# Fitting a helical minibinder to a fern dirigent protein

The chemical problem at this site on the dirigent protein of Ceratopteris richardii was its mixed character. Its strands and loops placed aromatic and aliphatic side chains among glutamates and arginines, so a binder had to cover greasy surface without leaving buried charges unpaired. The starting design was a 76-residue, three-helix minibinder. Every structure and binding effect described here came from computation, not from measurement.

Target sequence: MAAVLTRIDPSASMMILALVSGLLIHHASQNAVAVDSGSSCNSDSAKWPGPPPFRECRLQYYVQVVVGDVSLNQNLLPPLNQSYSGPFGHAELFAFNATEKPEQASTRIGFVRGFTIDSAYKASDIVDLIEVELISYDDGKYKGTIQIQGEIRAISPNEVAIVGGTGSFRGARGFGFIERVLFDGPYRRFHHDLHFIYN

Starting binder: MTDEQREKIEKTQAEANEYWQKVEENAADGKDPAKAEKYKQKAREKNAELADLIEQVIEENEVDEDLIEFVYGLIF

Predicted starting complex, target first:
Amino acid sequence: MAAVLTRIDPSASMMILALVSGLLIHHASQNAVAVDSGSSCNSDSAKWPGPPPFRECRLQYYVQVVVGDVSLNQNLLPPLNQSYSGPFGHAELFAFNATEKPEQASTRIGFVRGFTIDSAYKASDIVDLIEVELISYDDGKYKGTIQIQGEIRAISPNEVAIVGGTGSFRGARGFGFIERVLFDGPYRRFHHDLHFIYN
Amino acid sequence: MTDEQREKIEKTQAEANEYWQKVEENAADGKDPAKAEKYKQKAREKNAELADLIEQVIEENEVDEDLIEFVYGLIF
């Protein structure tokens, strides 16, 4: 009795799997055709191997900065000839830890790498930065990179554009706010408040 | 920039830091979210005051290497 139940024909199992595979292919084709505007998620990118797609509207975290540390190079490029402003062409390079909570020792959820170039083009302007960031994000559920860029002025908040991403963040678009929430000796902390827009 | 202007900027930064610390203390582990939001508003008011002070310093002083270095120190 038990031996008969364990002797299922492997050929029948293979045939069943082939039929199920055919149905799954048919369903995927129908879903891809039907999805345009209101539910036009990244169905093709969802077929690629990788972490689950991030489909939430908002993502917040904190960026921990230490002035004078190797994570911040404030002298990547000196100012150029001063055709527009004193700091024109000055560039900085950075690679900071990103944490889930404000505390520096809280759970690390990523790494913020990027640079700024000052392009203030009025003689009276001191700070008008183009900032470009590559945010490596991994909270155990979502994993990938988020790419932002925008104008940074001397005092926060500053709005930036979400211009793309990889992994969980493929096709990402939206906006974010960068706000300084600590200025204490060499220590700085920024809050990133990212808002994703899905079409 | 005058010593008085510098001192007022530094004091305003310290006050903002104190409010941001109170935000953190009240937001943790479901303590008092309403109080955390109230302190966040106060911290943002101090950040706005700091922005105004820096703009005033820029308007009232000769733009030179020392002022540029000072303002750059306030970005990060």

Each mutant was made from, and compared with, the incumbent, meaning the best design up to that point. Residues numbered above 76 are the target's, and the rest are the binder's unless marked otherwise.

## 1. Isoleucine 68 to valine

Ile68, in helix 3, rested against the target's loop residues Gly86, Pro87 and Ile126. Shortening it was predicted to be neutral, and the starting design remained the incumbent. Valine only grazed Pro79, Gly86 and Pro87, and Val63 lost touch with Ile126. A new hydrogen bond from the Ile75 backbone to Arg180 may have offset the looser fit.

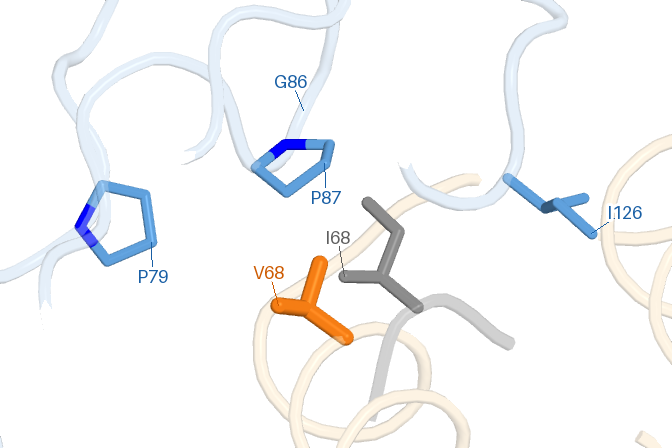
Isoleucine 68 to valine beside Pro79, Gly86, Pro87 and Ile126, with the old side chain gray, the new one orange and target residues blue. These views use one predicted model apiece and draw its polar contacts as dashes; the text counts only contacts that most of the models share.

## 2. Tryptophan 20 to methionine and tyrosine 72 to asparagine

Trp20, in helix 1, lay on Glu179 and Val181. Tyr72, in helix 3, touched Pro87, His90, Ile126 and Val127 and hydrogen-bonded to Asp118. The mutant was predicted to bind much more weakly and was dropped. It could not be placed reliably on the target. Removing both aromatic side chains probably cost too much buried surface, although their shares could not be separated.

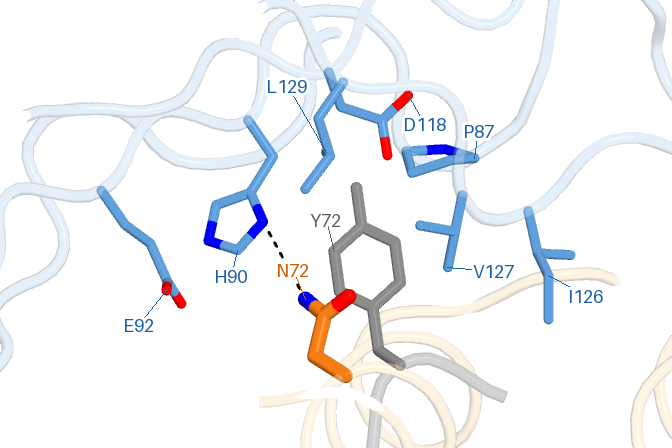
Tyrosine 72 to asparagine, with target Pro87, His90, Asp118 and Ile126.

## 3. Valine 71 to phenylalanine

Val71, in helix 3, contacted Ile126. Phenylalanine came out behind in the prediction, so valine stayed. The ring still met Ile126 but found no new partner, suggesting that its bulk was awkward here.

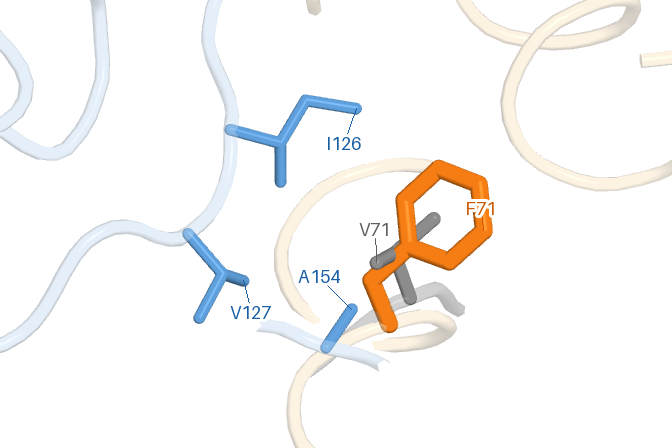
Valine 71 to phenylalanine, with target Ile126, Val127 and Ala154.

## 4. Asparagine 17 to aspartate

Asn17, in helix 1, leaned on Phe183 and hydrogen-bonded to its backbone. The substitution was predicted to be tolerated, but was not carried forward. Aspartate kept the packing without the hydrogen bond, and Tyr72 lost contact with Pro87. That bond apparently contributed little net benefit.

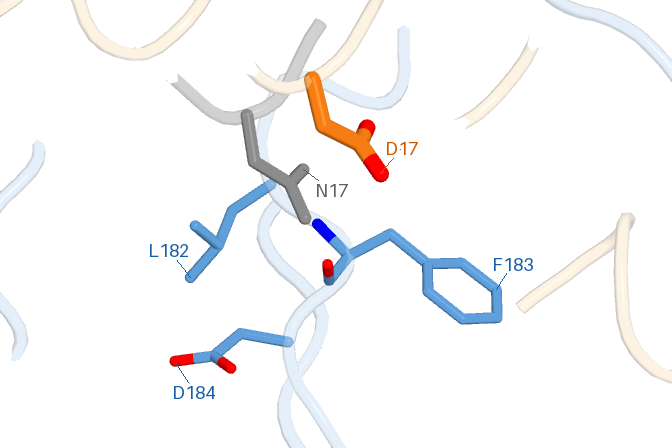
Asparagine 17 to aspartate, with target Leu182, Phe183 and Asp184.

## 5. Tyrosine 72 to phenylalanine

Tyr72 sat among Pro87, His90, Ile126 and Val127 with a hydrogen bond to Asp118. Removing its hydroxyl was predicted to be neutral, leaving the incumbent in place. Phenylalanine touched Pro87, His90, Glu92, Asp118 and Leu129, while Ile68 came away from Ile126. The hydroxyl seemed dispensable, perhaps because bonding to aspartate barely repaid the cost of displacing water.

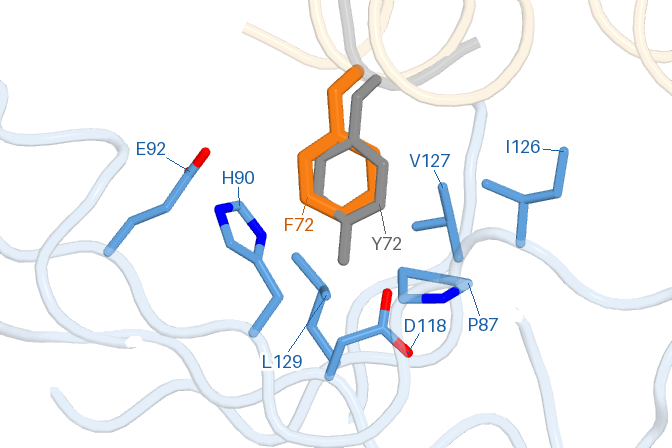
Tyrosine 72 to phenylalanine, with target Pro87, His90, Glu92, Asp118 and Leu129.

## 6. Glutamine 13 to methionine and tyrosine 72 to leucine

Gln13, in helix 1, touched Phe183, while Tyr72 spanned the patch around His90, Asp118 and Ile126. The pair came out level in the prediction and was not kept. Methionine stayed on Phe183, and leucine retained only His90. Phe76 gained contacts with Glu92 and Phe94, which may have compensated for the smaller side chain at 72.

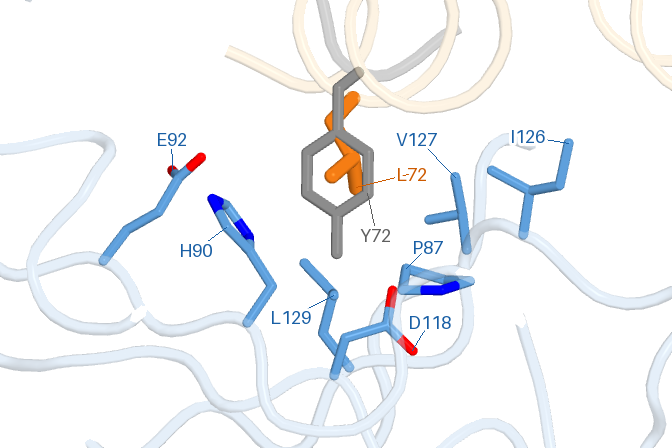
Tyrosine 72 to leucine, with target Pro87, His90, Asp118 and Ile126.

## 7. Arginine 44 to tyrosine

Arg44, in helix 2, lay against Glu179 and formed a salt bridge with it. Tyrosine was predicted to be damaging, and arginine was retained. No dependable bound arrangement emerged. The likely cause was the loss of a positive partner for the glutamate, a role that a neutral phenol could not fill.

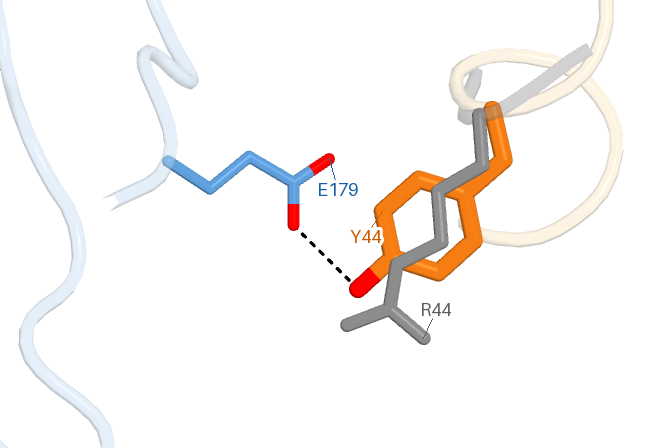
Arginine 44 to tyrosine, with target Glu179.

## 8. Isoleucine 58 to valine

Ile58, in helix 2, belonged to the hydrophobic cluster around Ile126. Valine was predicted to be tolerated, without displacing the incumbent. It touched Ser124 as well as Ile126, and Tyr72 picked up Glu92. A slightly smaller branched hydrocarbon apparently did the same job.

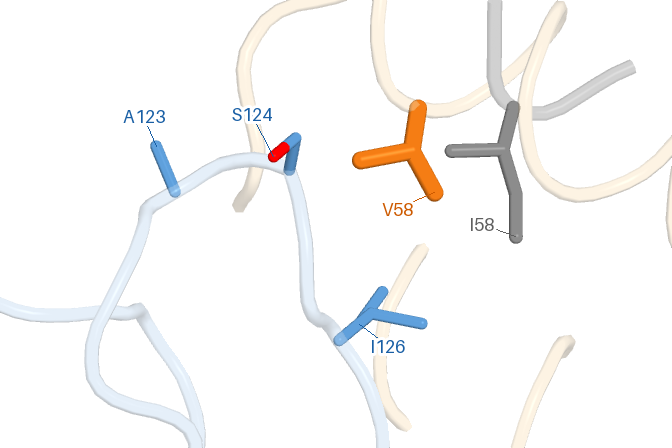
Isoleucine 58 to valine, with target Ala123, Ser124 and Ile126.

## 9. Glutamine 13 to threonine and asparagine 17 to serine

Gln13 and Asn17, a helical turn apart, both touched Phe183, and Asn17 also bonded to its backbone. This mutant was predicted to bind more tightly and became the incumbent. Threonine kept the packing, serine kept only the hydrogen bond, and Tyr72 gained contact with Glu92. Shorter side chains may have fitted against the strand at a lower cost in flexibility, but neither substitution could be credited alone.

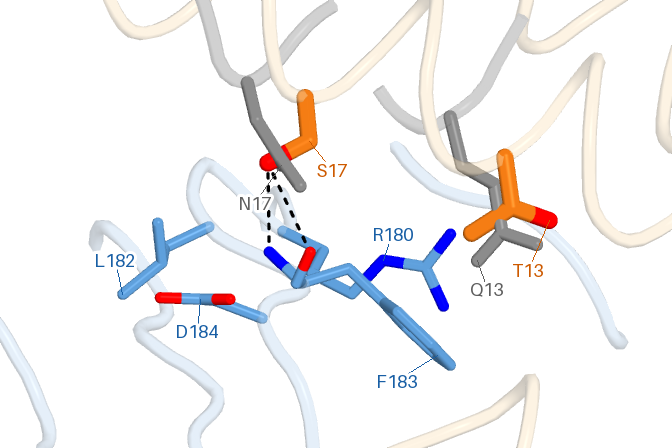
Glutamine 13 to threonine and asparagine 17 to serine, with target Arg180, Leu182, Phe183 and Asp184.

## 10. Isoleucine 58 to asparagine

Ile58 presented a hydrocarbon surface to Ile126. Asparagine was predicted to be strongly deleterious and was discarded. The mutant's position on the target was too uncertain to assign contacts. Since the smaller valine had been tolerated, polarity was a likelier cause than size: an amide sheds water reluctantly beside a greasy partner.

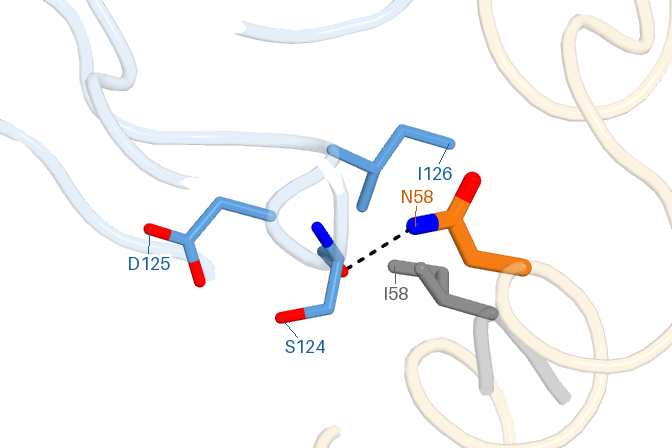
Isoleucine 58 to asparagine, with target Ser124, Asp125 and Ile126.

## 11. Glutamate 24 to glutamine

In the incumbent, Glu24 of helix 1 touched Pro102 and formed a salt bridge with Arg189. Removing the charge left predicted binding about the same, and glutamate stayed. Glutamine preserved the Pro102 contact without the bridge, so this ion pair seemed to matter little.

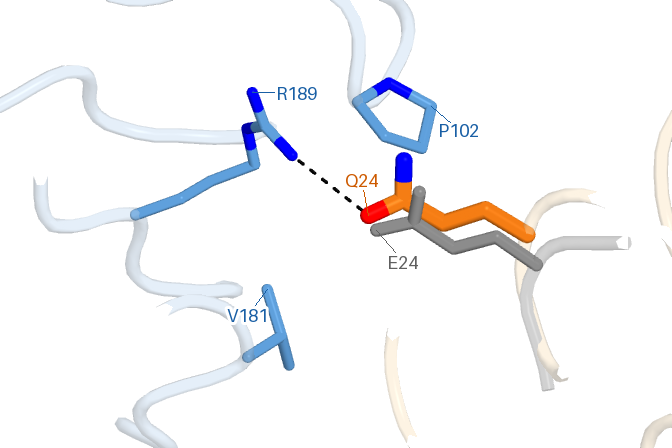
Glutamate 24 to glutamine, with target Pro102, Val181 and Arg189.

## 12. Phenylalanine 76 to tryptophan

The C-terminal Phe76 nestled against the target's Leu72, Glu92, Phe94 and Phe96, with its backbone bonded to Arg188. Tryptophan came out far ahead in the prediction and was adopted. It contacted the target's Leu72, Phe94, Phe96 and Phe190, hydrogen-bonded to Glu92, and made backbone bonds to Arg180 and Arg188. The indole probably suited this mixed pocket by offering a broad face to the aromatic residues and an NH to the carboxylate.

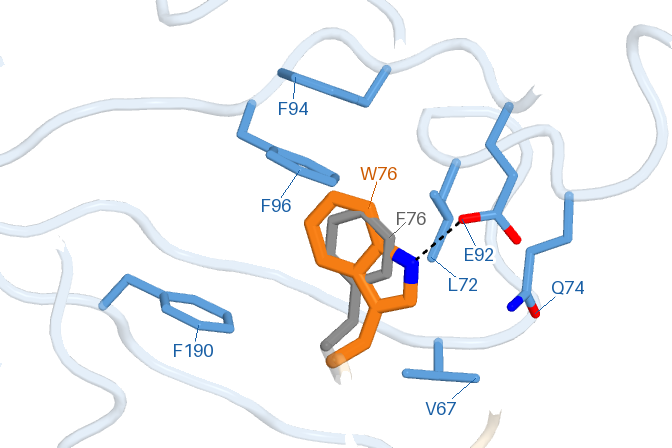
Phenylalanine 76 to tryptophan, with target Leu72, Glu92, Phe94, Phe96 and Phe190.

## 13. Tryptophan 20 to phenylalanine

Trp20 covered Glu179 and Val181 and, in this incumbent, hydrogen-bonded to the Arg180 backbone. Phenylalanine was predicted to be beneficial and was carried forward. It kept the packing but not the bond. Ser17 and Gln21 now reached Leu182 and Asn47 reached Ser156, while Ile75 left Ala154. The smaller ring may have let helix 1 settle closer to the strand.

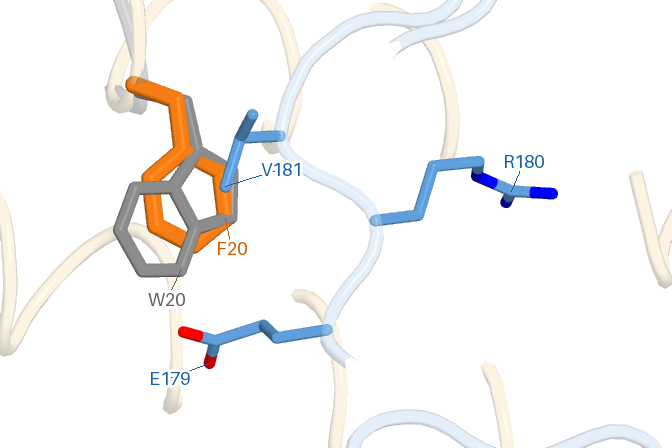
Tryptophan 20 to phenylalanine, with target Glu179, Arg180 and Val181.

## 14. Phenylalanine 20 to isoleucine

Phe20 lay across Glu179 and Val181. The isoleucine mutant was predicted to bind far more weakly and was set aside. Isoleucine reached only Glu179, and the contacts of helix 1 shifted: Ser17 exchanged Phe183 for a hydrogen bond to Arg180, Gln21 lost Leu182, and Glu10 and Ala14 met Phe183. A beta-branched side chain apparently could not seat the helix as a flat ring did.

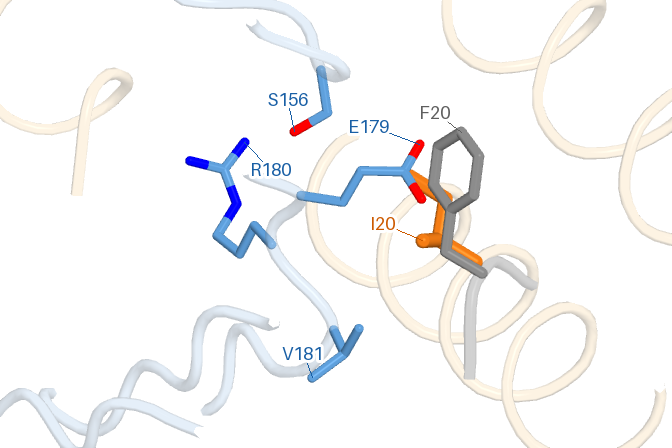
Phenylalanine 20 to isoleucine, with the old binder laid onto the new pose beside target Ser156, Glu179, Arg180 and Val181.

## 15. Threonine 13 to asparagine and tryptophan 76 to phenylalanine

Thr13 touched Phe183, while Trp76 occupied the aromatic pocket and bonded to Glu92. The combination came out far behind in the prediction and was dropped. Asparagine stayed on Phe183 and added a hydrogen bond to Arg180. Phe76 touched Glu92 and Phe190, but lost the target's Leu72, Phe94 and Phe96 and the bonds to Glu92 and Arg180. Ser17 and Asn47 also lost packing. Given mutant 12, removal of the indole was the likely main cause, though Asn13 may have contributed.

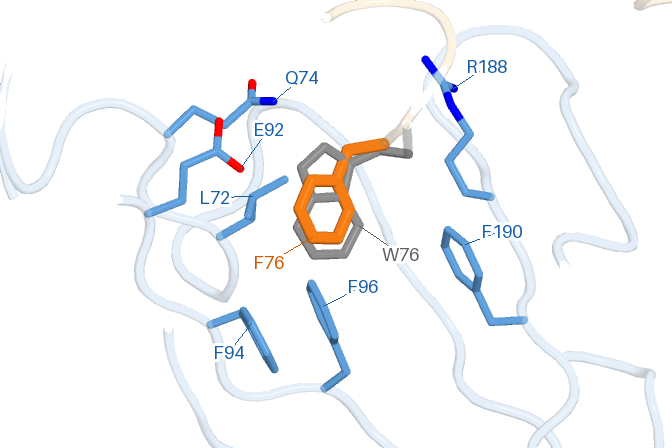
Tryptophan 76 to phenylalanine, with target Glu92, Phe94, Phe96, Arg188 and Phe190.

## 16. Leucine 74 to threonine

Leu74, near the end of helix 3, engaged Arg180 through a backbone hydrogen bond. Threonine was predicted to be deleterious, so leucine stayed. The bond survived, but other contacts moved: Asn47 and Leu50 met Ile155 and the Gly73 backbone bonded to Arg188, while Ser17, Asn47 and Ile54 lost Leu182, Ser156 and Ala154, respectively. These exchanges did not clearly explain the result, though threonine's lower helix propensity may have played a part.

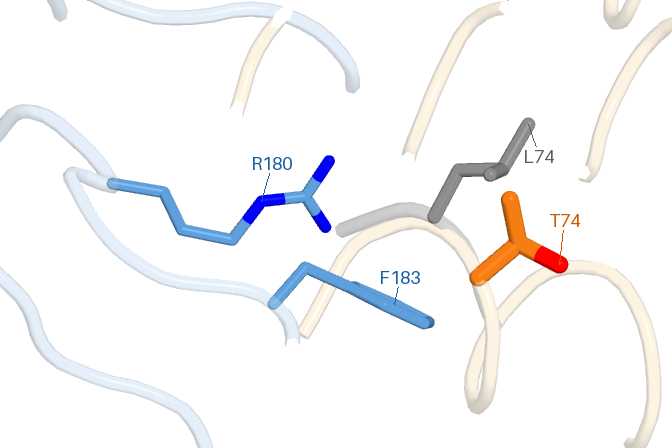
Leucine 74 to threonine, with target Arg180 and Phe183.

## 17. Phenylalanine 20 to leucine and isoleucine 68 to serine

Phe20 rested on Glu179 and Val181, and Ile68 on Gly86, Pro87 and Ile126. Together the substitutions were predicted to be severely damaging, and neither was kept. No trustworthy complex was obtained. Losing the ring, putting a small polar group against a nonpolar patch, or both could have been responsible.

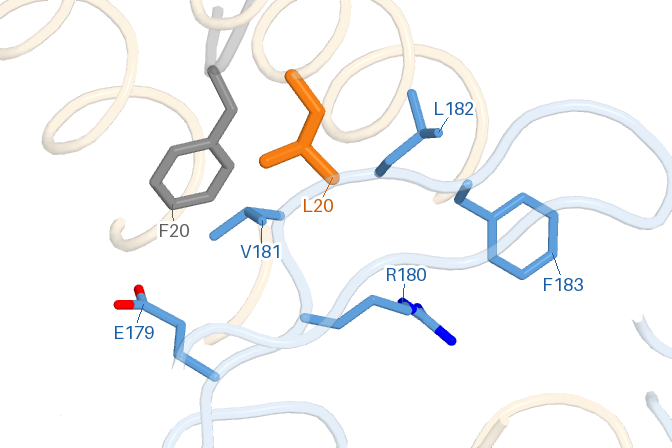
Phenylalanine 20 to leucine, with target Glu179 through Phe183.

## 18. Phenylalanine 20 to serine and leucine 50 to phenylalanine

Phe20 covered Glu179 and Val181, whereas Leu50, in helix 2, merely brushed Arg180. The mutant was predicted to bind much more weakly, and the incumbent stood. Serine hydrogen-bonded to the Val181 backbone, and Phe50 remained peripheral. Hydrogen bonds appeared elsewhere to the target's Gln74, Arg180 and Arg188, but packing against Leu182 and Ser156 was lost. Polar contacts probably could not replace the ring at 20, although the effect of Phe50 was not isolated.

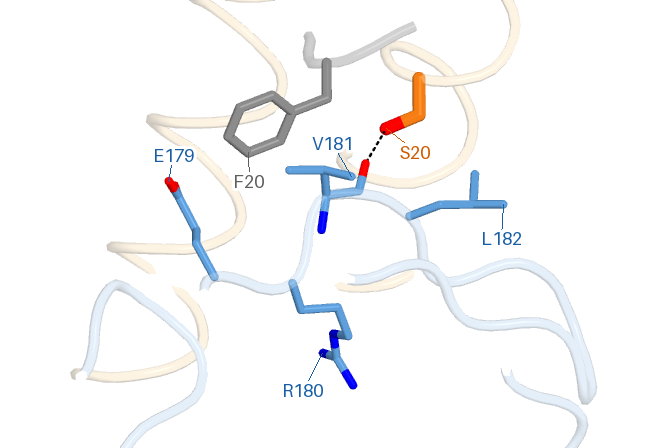
Phenylalanine 20 to serine, with target Glu179 through Leu182.

## The resulting design and what the predictions favored

The best design was mutant 13, which carried glutamine 13 to threonine, asparagine 17 to serine, tryptophan 20 to phenylalanine and phenylalanine 76 to tryptophan. It was predicted to bind far more tightly than the start, with a confidently modelled interface.

Final binder: MTDEQREKIEKTTAEASEYFQKVEENAADGKDPAKAEKYKQKAREKNAELADLIEQVIEENEVDEDLIEFVYGLIW

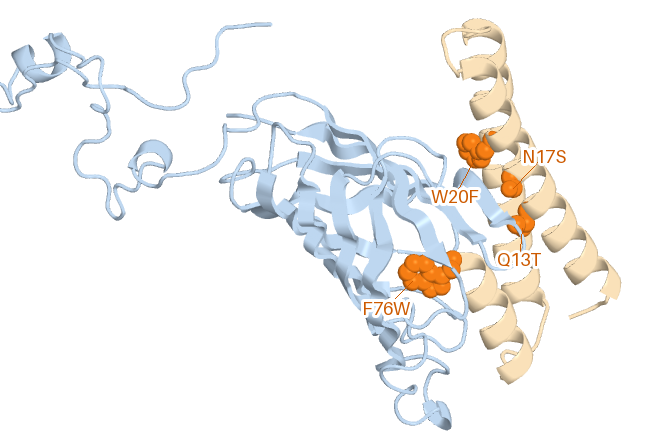
The final complex, with the target pale blue, the binder pale orange and the side chains that differ from the start as orange spheres.

The predictions favored aromatic anchors sized to their sites. Position 76 did best with tryptophan, which met Phe94, Phe96 and Phe190 while donating a hydrogen bond to Glu92. Position 20 did best with phenylalanine across Glu179 and Val181. Every mutant lacking a ring there fell far behind, although only isoleucine was tested alone. Arginine at 44, opposite Glu179, was favored over tyrosine, and the short pairing of Thr13 and Ser17 suited the strand at Phe183.

Around the target's Ile126, the predictions favored modest aliphatic side chains: isoleucine or valine at 58 and 68, and valine at 71. Position 72 accepted tyrosine or phenylalanine, and leucine when paired with Met13, while the charge at 24 appeared optional. The changes to avoid were a polar amide at 58, a bulky ring at 71, threonine at 74, and trading the packing of either aromatic anchor for scattered hydrogen bonds.